# Substitutions in a minibinder against a Xanthomonadales lysozyme inhibitor

The target is a lysozyme inhibitor from Xanthomonadales, or possibly one domain of it.

Target sequence: MRWTWMLLSALATVHLAGCARDQSDTPTRPFTTEGVHFALTPSAARDCDPETVYEAVIGWRVQRPGRVRVDIRVDGAEGELFARSNEPEGSERTGPWVRRGMWFMLVDRDSGEVLAAQRAGPETCD

Starting binder sequence: QLEFGPAREYSPSIQRRIRRIALRRLEKARRGRRLTEADRIFLAWLYLDQVQGGLWREFSEEDRELVRRIVEESQ

Folding the sequences together gives this model.
Amino acid sequence: MRWTWMLLSALATVHLAGCARDQSDTPTRPFTTEGVHFALTPSAARDCDPETVYEAVIGWRVQRPGRVRVDIRVDGAEGELFARSNEPEGSERTGPWVRRGMWFMLVDRDSGEVLAAQRAGPETCD
Amino acid sequence: QLEFGPAREYSPSIQRRIRRIALRRLEKARRGRRLTEADRIFLAWLYLDQVQGGLWREFSEEDRELVRRIVEESQ
């Protein structure tokens, strides 16, 4: 019946409006592993408007034996590549396109291990 | 970031994200909605920090002109 198909189409439309399937590759909470510092500065947007963008400085430091090569990825361990470095310590300025809820992931390039993950705040909004 | 070549600072996927943000602000402006200060800072950055060249060239002349007008009106 045409109406049943329209309902299925409406459900598909809701799914497309959600566009958040990439959350499956992000952690449930921010974390760092031992010997790793990873931070966004500022750590949060100035308000809770989901369209508010801001510029962050992403800083990292990895105190591990051996060579450290890192990727900084957005919204997943295999997400959008923001920066790549062979330095165990550094920082990168994003530009003013960071918004509340974005994940930044520090990934060991050789192993694929997620060394740290931080999420642009604010975490809670009224 | 040497891996992206001298004409591009961002990866293609980050460039697409930046483009989406820009187009959303331009659509907002075309519909007569008020742009926020953060919107204007973003568009000013996009307009004035043209070191990424490739991204700016991907916008139509009409869109580039709208960005310029918005930025100048925010003075």
């Amino acid at each position: 019946m045409r109406w049943t198909w329209m309902l299925l189409s409406a459900l598909a439309t809701v799914h497309l409006a959600g566009c958040a399937r990439d959350q499956s590759d992000t952690p449930t909470r921010p974390f760092t592993t031992e010997g790793v510092h990873f931070a966004l500065t500022p750590s949060a947007a100035r308000d809770c408007d989901p369209e508010t963008v801001y510029e962050a400085v992403i800083g990292w430091r990895v105190q591990r034996p051996g060579r450290v090569r890192v990727d900084i990825r957005v919204d997943g361990a295999e997400g959008e590549l923001f920066a790549r470095s062979n330095e165990p310590e550094g920082s990168e300025r994003t530009g003013p396109w960071v918004r509340r809820g974005m994940w930044f992931m520090l990934v060991d390039r050789d192993s694929g291990e997620v060394l740290a993950a931080q999420r642009a705040g604010p975490e809670t909004c009224d | 970031q040497l891996e992206f070549g001298p004409a591009r600072e961002y990866s293609p996927s980050i460039q697409r994200r930046i483009r989406r943000i820009a187009l959303r602000r331009l659509e907002k402006a075309r519909r007569g909605r008020r742009l926020t200060e953060a919107d204007r800072i973003f568009l000013a950055w996009l307009y004035l920090d043209q070191v990424q060249g490739g991204l700016w060239r991907e916008f139509s002349e009409e869109d580039r002109e709208l960005v310029r007008r918005i930025v100048e009106e925010s003075q």

All structures and binding outcomes here come from computation, and none has been measured.

## R17L, I21V and E37W

Problem: How does the binder fare with R17L and I21V in helix 1 and E37W in helix 2?

Solution: The combination is expected to hurt greatly and yields no reliable pose. In the parent sequence, R17 forms salt bridges with target D75 and E80, E37 pairs with target R46, and I21 rests on target V53 and W97. Losing charge pairs while shrinking a hydrophobic contact may explain it.

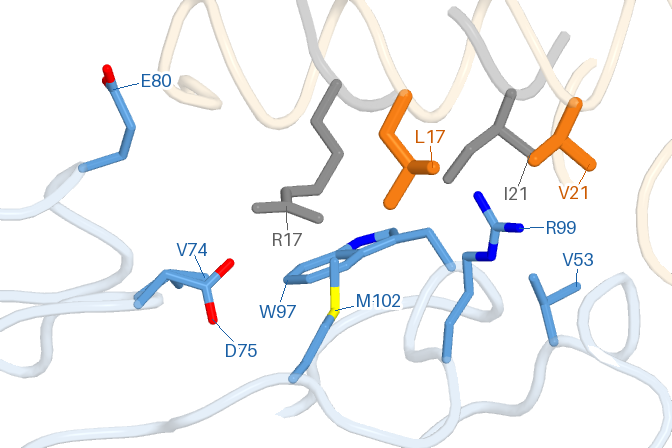
R17L and I21V near target V53, D75, E80 and W97, with old side chains gray, new ones orange and target residues blue. These views use one predicted model apiece and draw its polar contacts as dashes; the discussion ignores those that don't recur across predictions.

## R20N, E37Y and W45V

Problem: What follows from R20N in helix 1 with E37Y and W45V in helix 2?

Solution: Binding is expected to suffer badly, and the binder cannot be placed with confidence. R20 only grazes target E80, so likelier causes are losing the salt bridge to target R46 or the broad W45 ring that covers target G95 and P96.

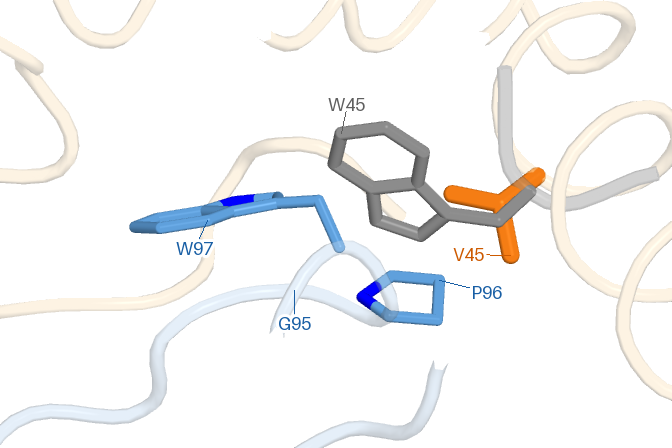
W45V near target G95, P96 and W97, with the variant overlaid on the earlier design's pose.

## S13G

Problem: What does S13G do in helix 1?

Solution: It is expected to help, and this candidate becomes the parent sequence. Serine rests against target E80, whereas glycine hydrogen-bonds to it through the backbone, perhaps because removing the side chain allows a closer approach. Binder S11 also gains a hydrogen bond to E80, while R17 loses its salt bridge there. Binder I14 trades target V74 for F82, and binder R24 settles against target E51.

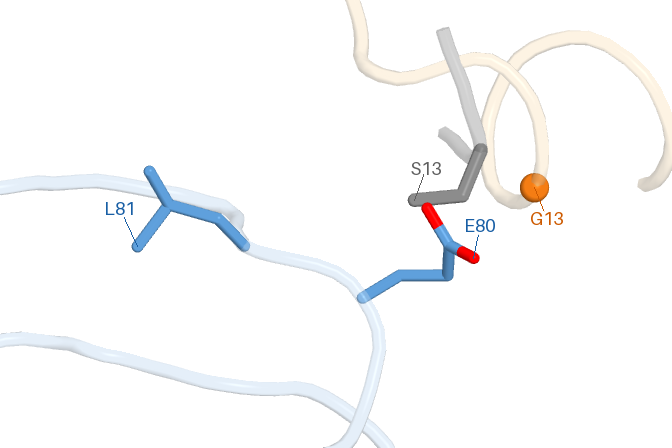
S13G beside target E80 and L81.

## I18Y, I21Y and W45Y

Problem: How do the helical substitutions I18Y, I21Y and W45Y affect binding?

Solution: They are expected to hurt severely, leaving no dependable pose. All three original residues lie against target W97. Tyrosines may crowd the isoleucine sites or cover less surface than tryptophan, but their effects cannot be separated.

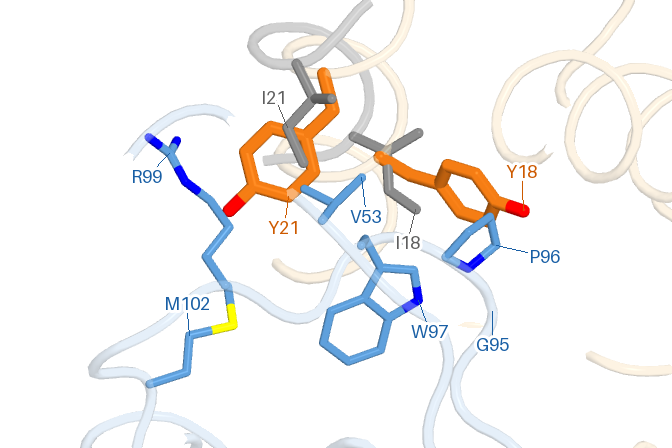
I21Y and I18Y near target V53, P96, W97 and M102.

## E3N

Problem: Does E3N, in the binder's N-terminal loop, matter?

Solution: It is expected to make little difference, and the parent sequence stays. E3 forms a salt bridge with target R93, which neutral asparagine only brushes. That pairing appears dispensable.

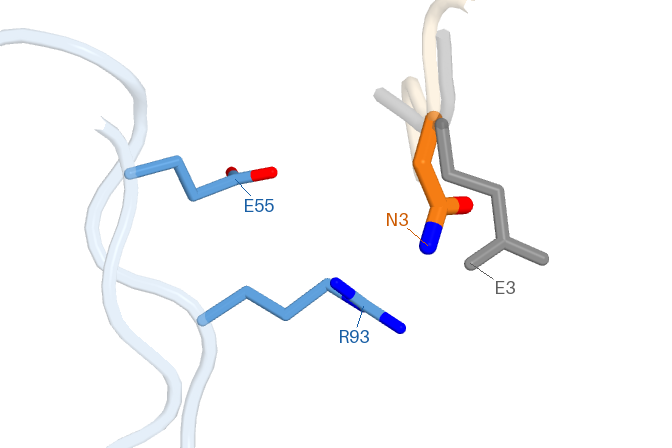
E3N near target E55 and R93.

## R25I

Problem: What is the effect of R25I in helix 1?

Solution: Predicted binding is about the same, so the substitution is not kept. R25 makes a salt bridge and a backbone hydrogen bond with target E51, while isoleucine has no lasting contact. Binder R24 picks up a hydrogen bond to that backbone, which may compensate.

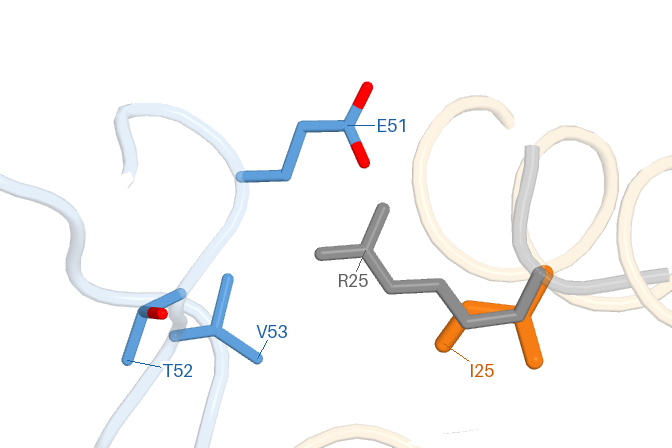
R25I near target E51, T52 and V53.

## E3N, R24L and A38P

Problem: What happens when E3N joins R24L in helix 1 and A38P in helix 2?

Solution: The trio is expected to help, and all three enter the parent sequence. Alanine only skims target T52 and V53, whereas proline's ring sits against target R46 and T52. Leucine gives up R24's salt bridge with target E51 but also removes a positive charge near target R99. N3 makes no stable contact and is neutral alone, so better packing or reduced repulsion probably accounts for the gain.

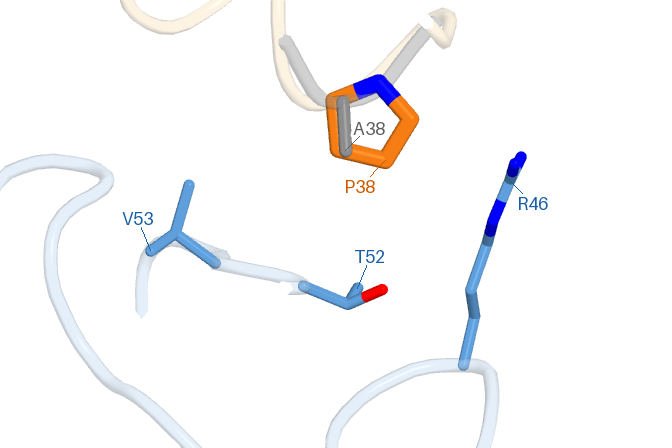
A38P beside target R46, T52 and V53.

## Y10I, I21W and W45T

Problem: How does the binder respond to Y10I in the loop with I21W and W45T in the helices?

Solution: The set is expected to hurt greatly, and no trustworthy pose emerges. In the parent sequence, Y10 hydrogen-bonds to the backbone of target T94, and all three residues touch target W97. Removing the rings at 10 and 45 while enlarging 21 plausibly spoils that fit.

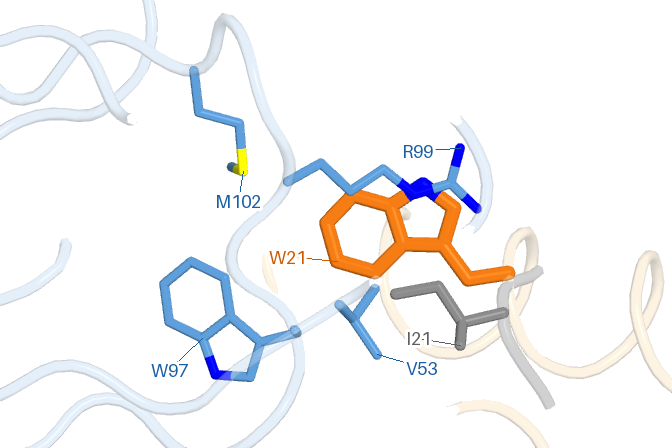
I21W near target V53, W97, R99 and M102.

## R8L

Problem: What does the loop substitution R8L do?

Solution: It is expected to hurt and is discarded. R8 lies against target F82, hydrogen-bonds to its backbone and forms a salt bridge with target E92. Leucine keeps none of this, suggesting that the site needs reach and positive charge. A new hydrogen bond from binder Y10 to target W97 does not make up the loss.

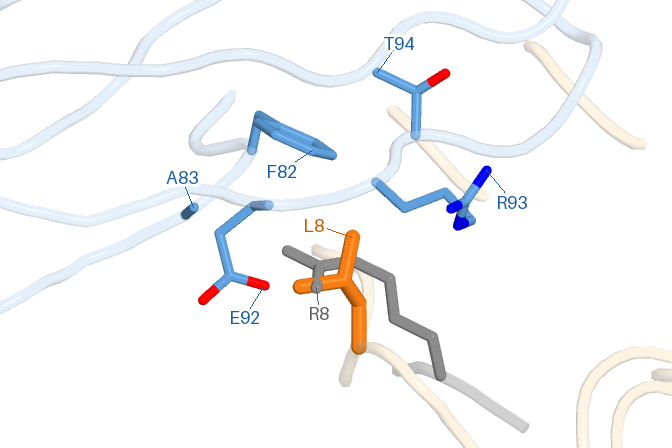
R8L near target F82, A83 and E92.

## E37W

Problem: How does E37W fare alone?

Solution: Weaker binding is expected. The salt bridge to target R46 gives way to a glancing contact, although binder Y10 gains a hydrogen bond to target W97. An aromatic ring seems a poor replacement for the negative charge.

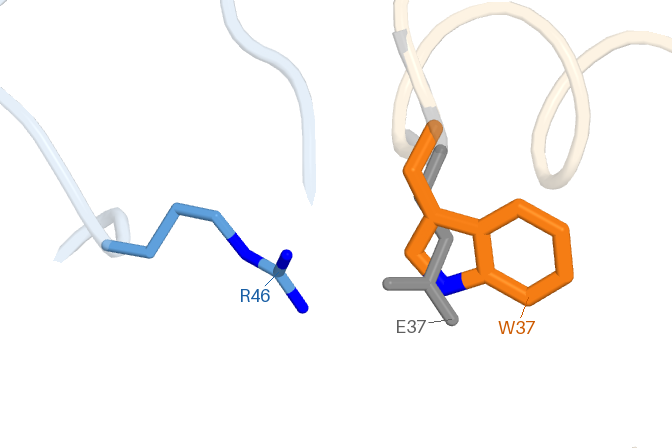
E37W beside target R46.

## Y10T, I18F and W45F

Problem: What comes of combining Y10T, I18F and W45F?

Solution: This candidate is expected to hurt binding severely and has no credible pose. Each substitution alters a residue touching target W97. Threonine probably lacks tyrosine's reach, and the phenylalanines change the shape of the packing surface, but no single cause is isolated.

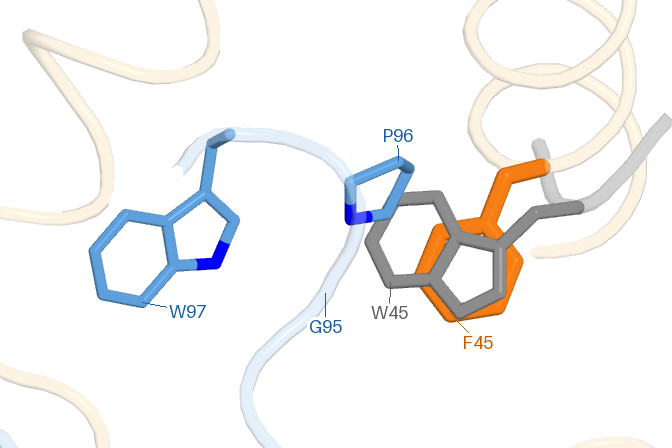
W45F near target G95, P96 and W97.

## E37K

Problem: What does reversing a charge with E37K do?

Solution: The reversal is expected to hurt. Lysine cannot pair with the positive target R46 and hardly contacts it, again suggesting a preference for glutamate. Binder R8 also loses its hold on target F82 and E92, a distant change the local contacts do not explain.

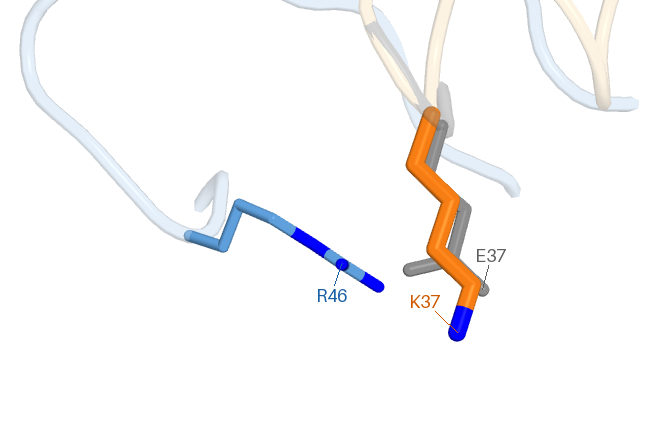
E37K beside target R46.

## P6A, G13T and I21P

Problem: How does P6A in the loop fare alongside G13T and I21P in helix 1?

Solution: A large loss is expected, and the pose is unresolved. P6 has no persistent target contact. Threonine may obstruct the backbone's approach to target E80, while proline may bend the helix where I21 meets target V53 and W97.

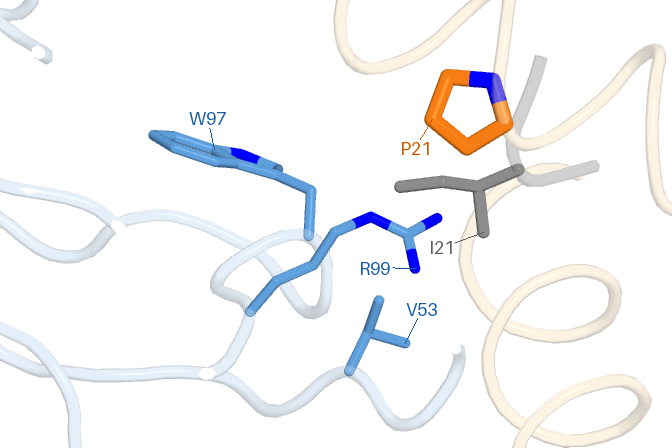
I21P near target V53, W97 and R99.

## R8K, Y10F and R25D

Problem: What results from R8K and Y10F in the loop plus R25D in helix 1?

Solution: Together they are expected to hurt. K8 keeps the contact with target F82 and the salt bridge to target E92, and F10 lies against target F82 and W97. However, the hydrogen bonds to the target backbone at F82, T94 and E51 all disappear, which may be the cost. D25 has no stable contact, though binder K28 now pairs with target E51.

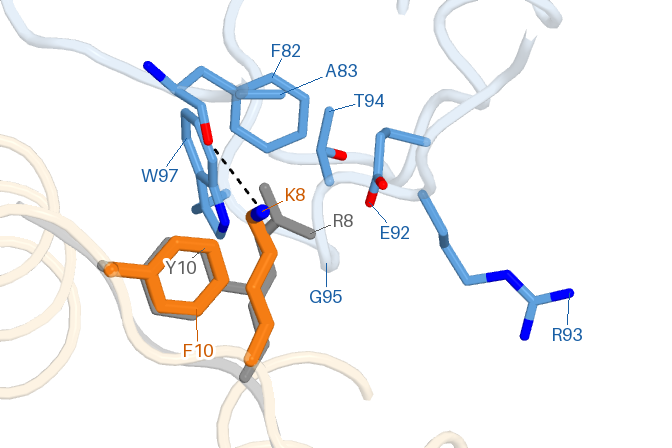
Y10F and R8K near target F82, E92, T94 and W97.

## R17P, E37K and W45F

Problem: How do R17P, E37K and W45F act together in the helices?

Solution: They are expected to hurt greatly. P17 loses arginine's contacts with target D75 and M102, K37 loses target R46, and binder P38 leaves target T52. F45 still covers target G95, P96 and W97, so the lost salt bridges and a proline within helix 1 are likelier causes. New contacts from binder F4, Y10 and I14 do not offset them.

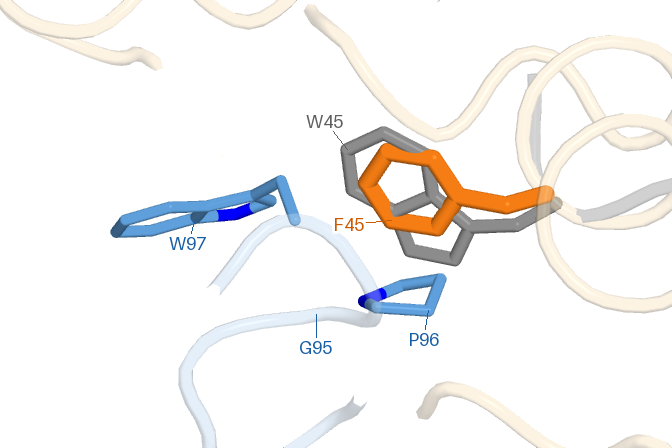
W45F against target G95, P96 and W97.

## I14P

Problem: What is the effect of I14P in helix 1?

Solution: This substitution alone is expected to hurt severely, leaving no reliable pose. I14 nestles among target E80, F82 and W97. Proline probably fills that space poorly and may distort the neighboring backbone that binds E80.

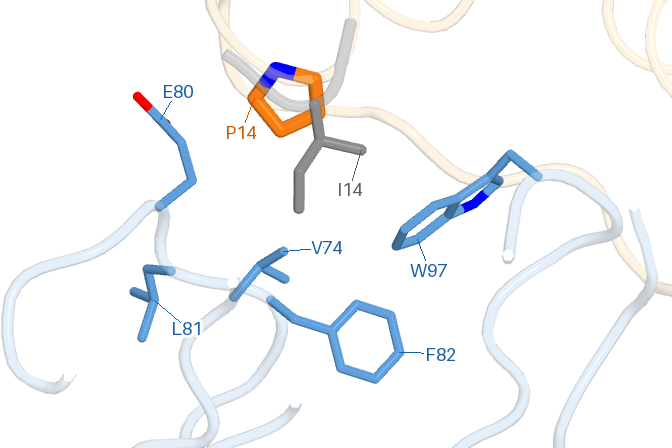
I14P near target E80, F82 and W97, with the variant overlaid on the earlier design's pose.

## P38D

Problem: What does P38D do in helix 2?

Solution: It is expected to hurt, so proline stays. Aspartate forms a salt bridge with target R46 but loses target T52, and binder E37 loses its own bridge to R46. The charge pair seems merely to move, at the expense of packing.

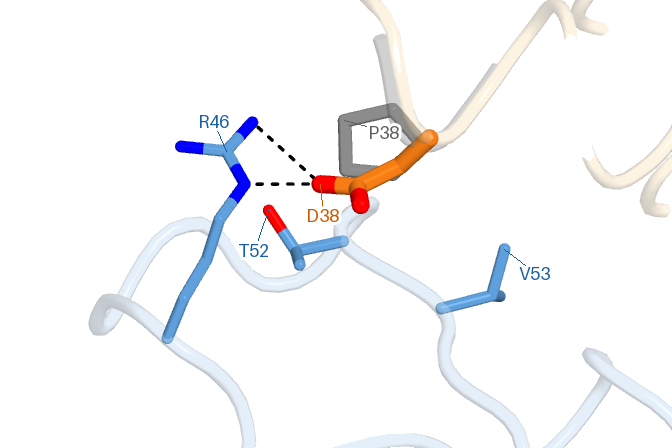
P38D beside target R46, T52 and V53.

## What this target wants from a binder

The best design carries E3N, S13G, R24L and A38P. It is predicted to bind far better than the start, with a confidently modelled interface.

Final binder sequence: QLNFGPAREYSPGIQRRIRRIALLRLEKARRGRRLTEPDRIFLAWLYLDQVQGGLWREFSEEDRELVRRIVEESQ

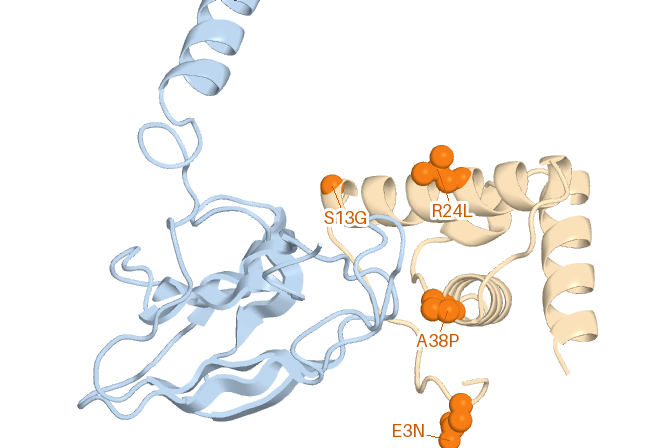
The final complex, with the target pale blue, the binder pale orange and side chains that differ from the start shown as orange spheres.

The predictions favor a close hydrophobic fit around target V53, P96 and W97, supplied by binder I14, I18, I21, F42 and W45, with Y10 adding a ring and a hydrogen bond to the backbone of target T94. Among these positions, only 14 is tested alone.

Around that patch, they favor binder R8 facing target F82 and E92, R17 facing target D75, and E37 facing target R46. Glycine suits binder position 13, where its backbone joins S11 in hydrogen-bonding to target E80. Proline suits position 38, against target R46 and T52. The binder's salt bridges from positions 3, 24 and 25 appear expendable.

The predictions argue against proline at binder position 14 and probably at 17 and 21, against leucine at 8, and against replacing the acid at 37. They also disfavor reshaping several residues around target W97 at once.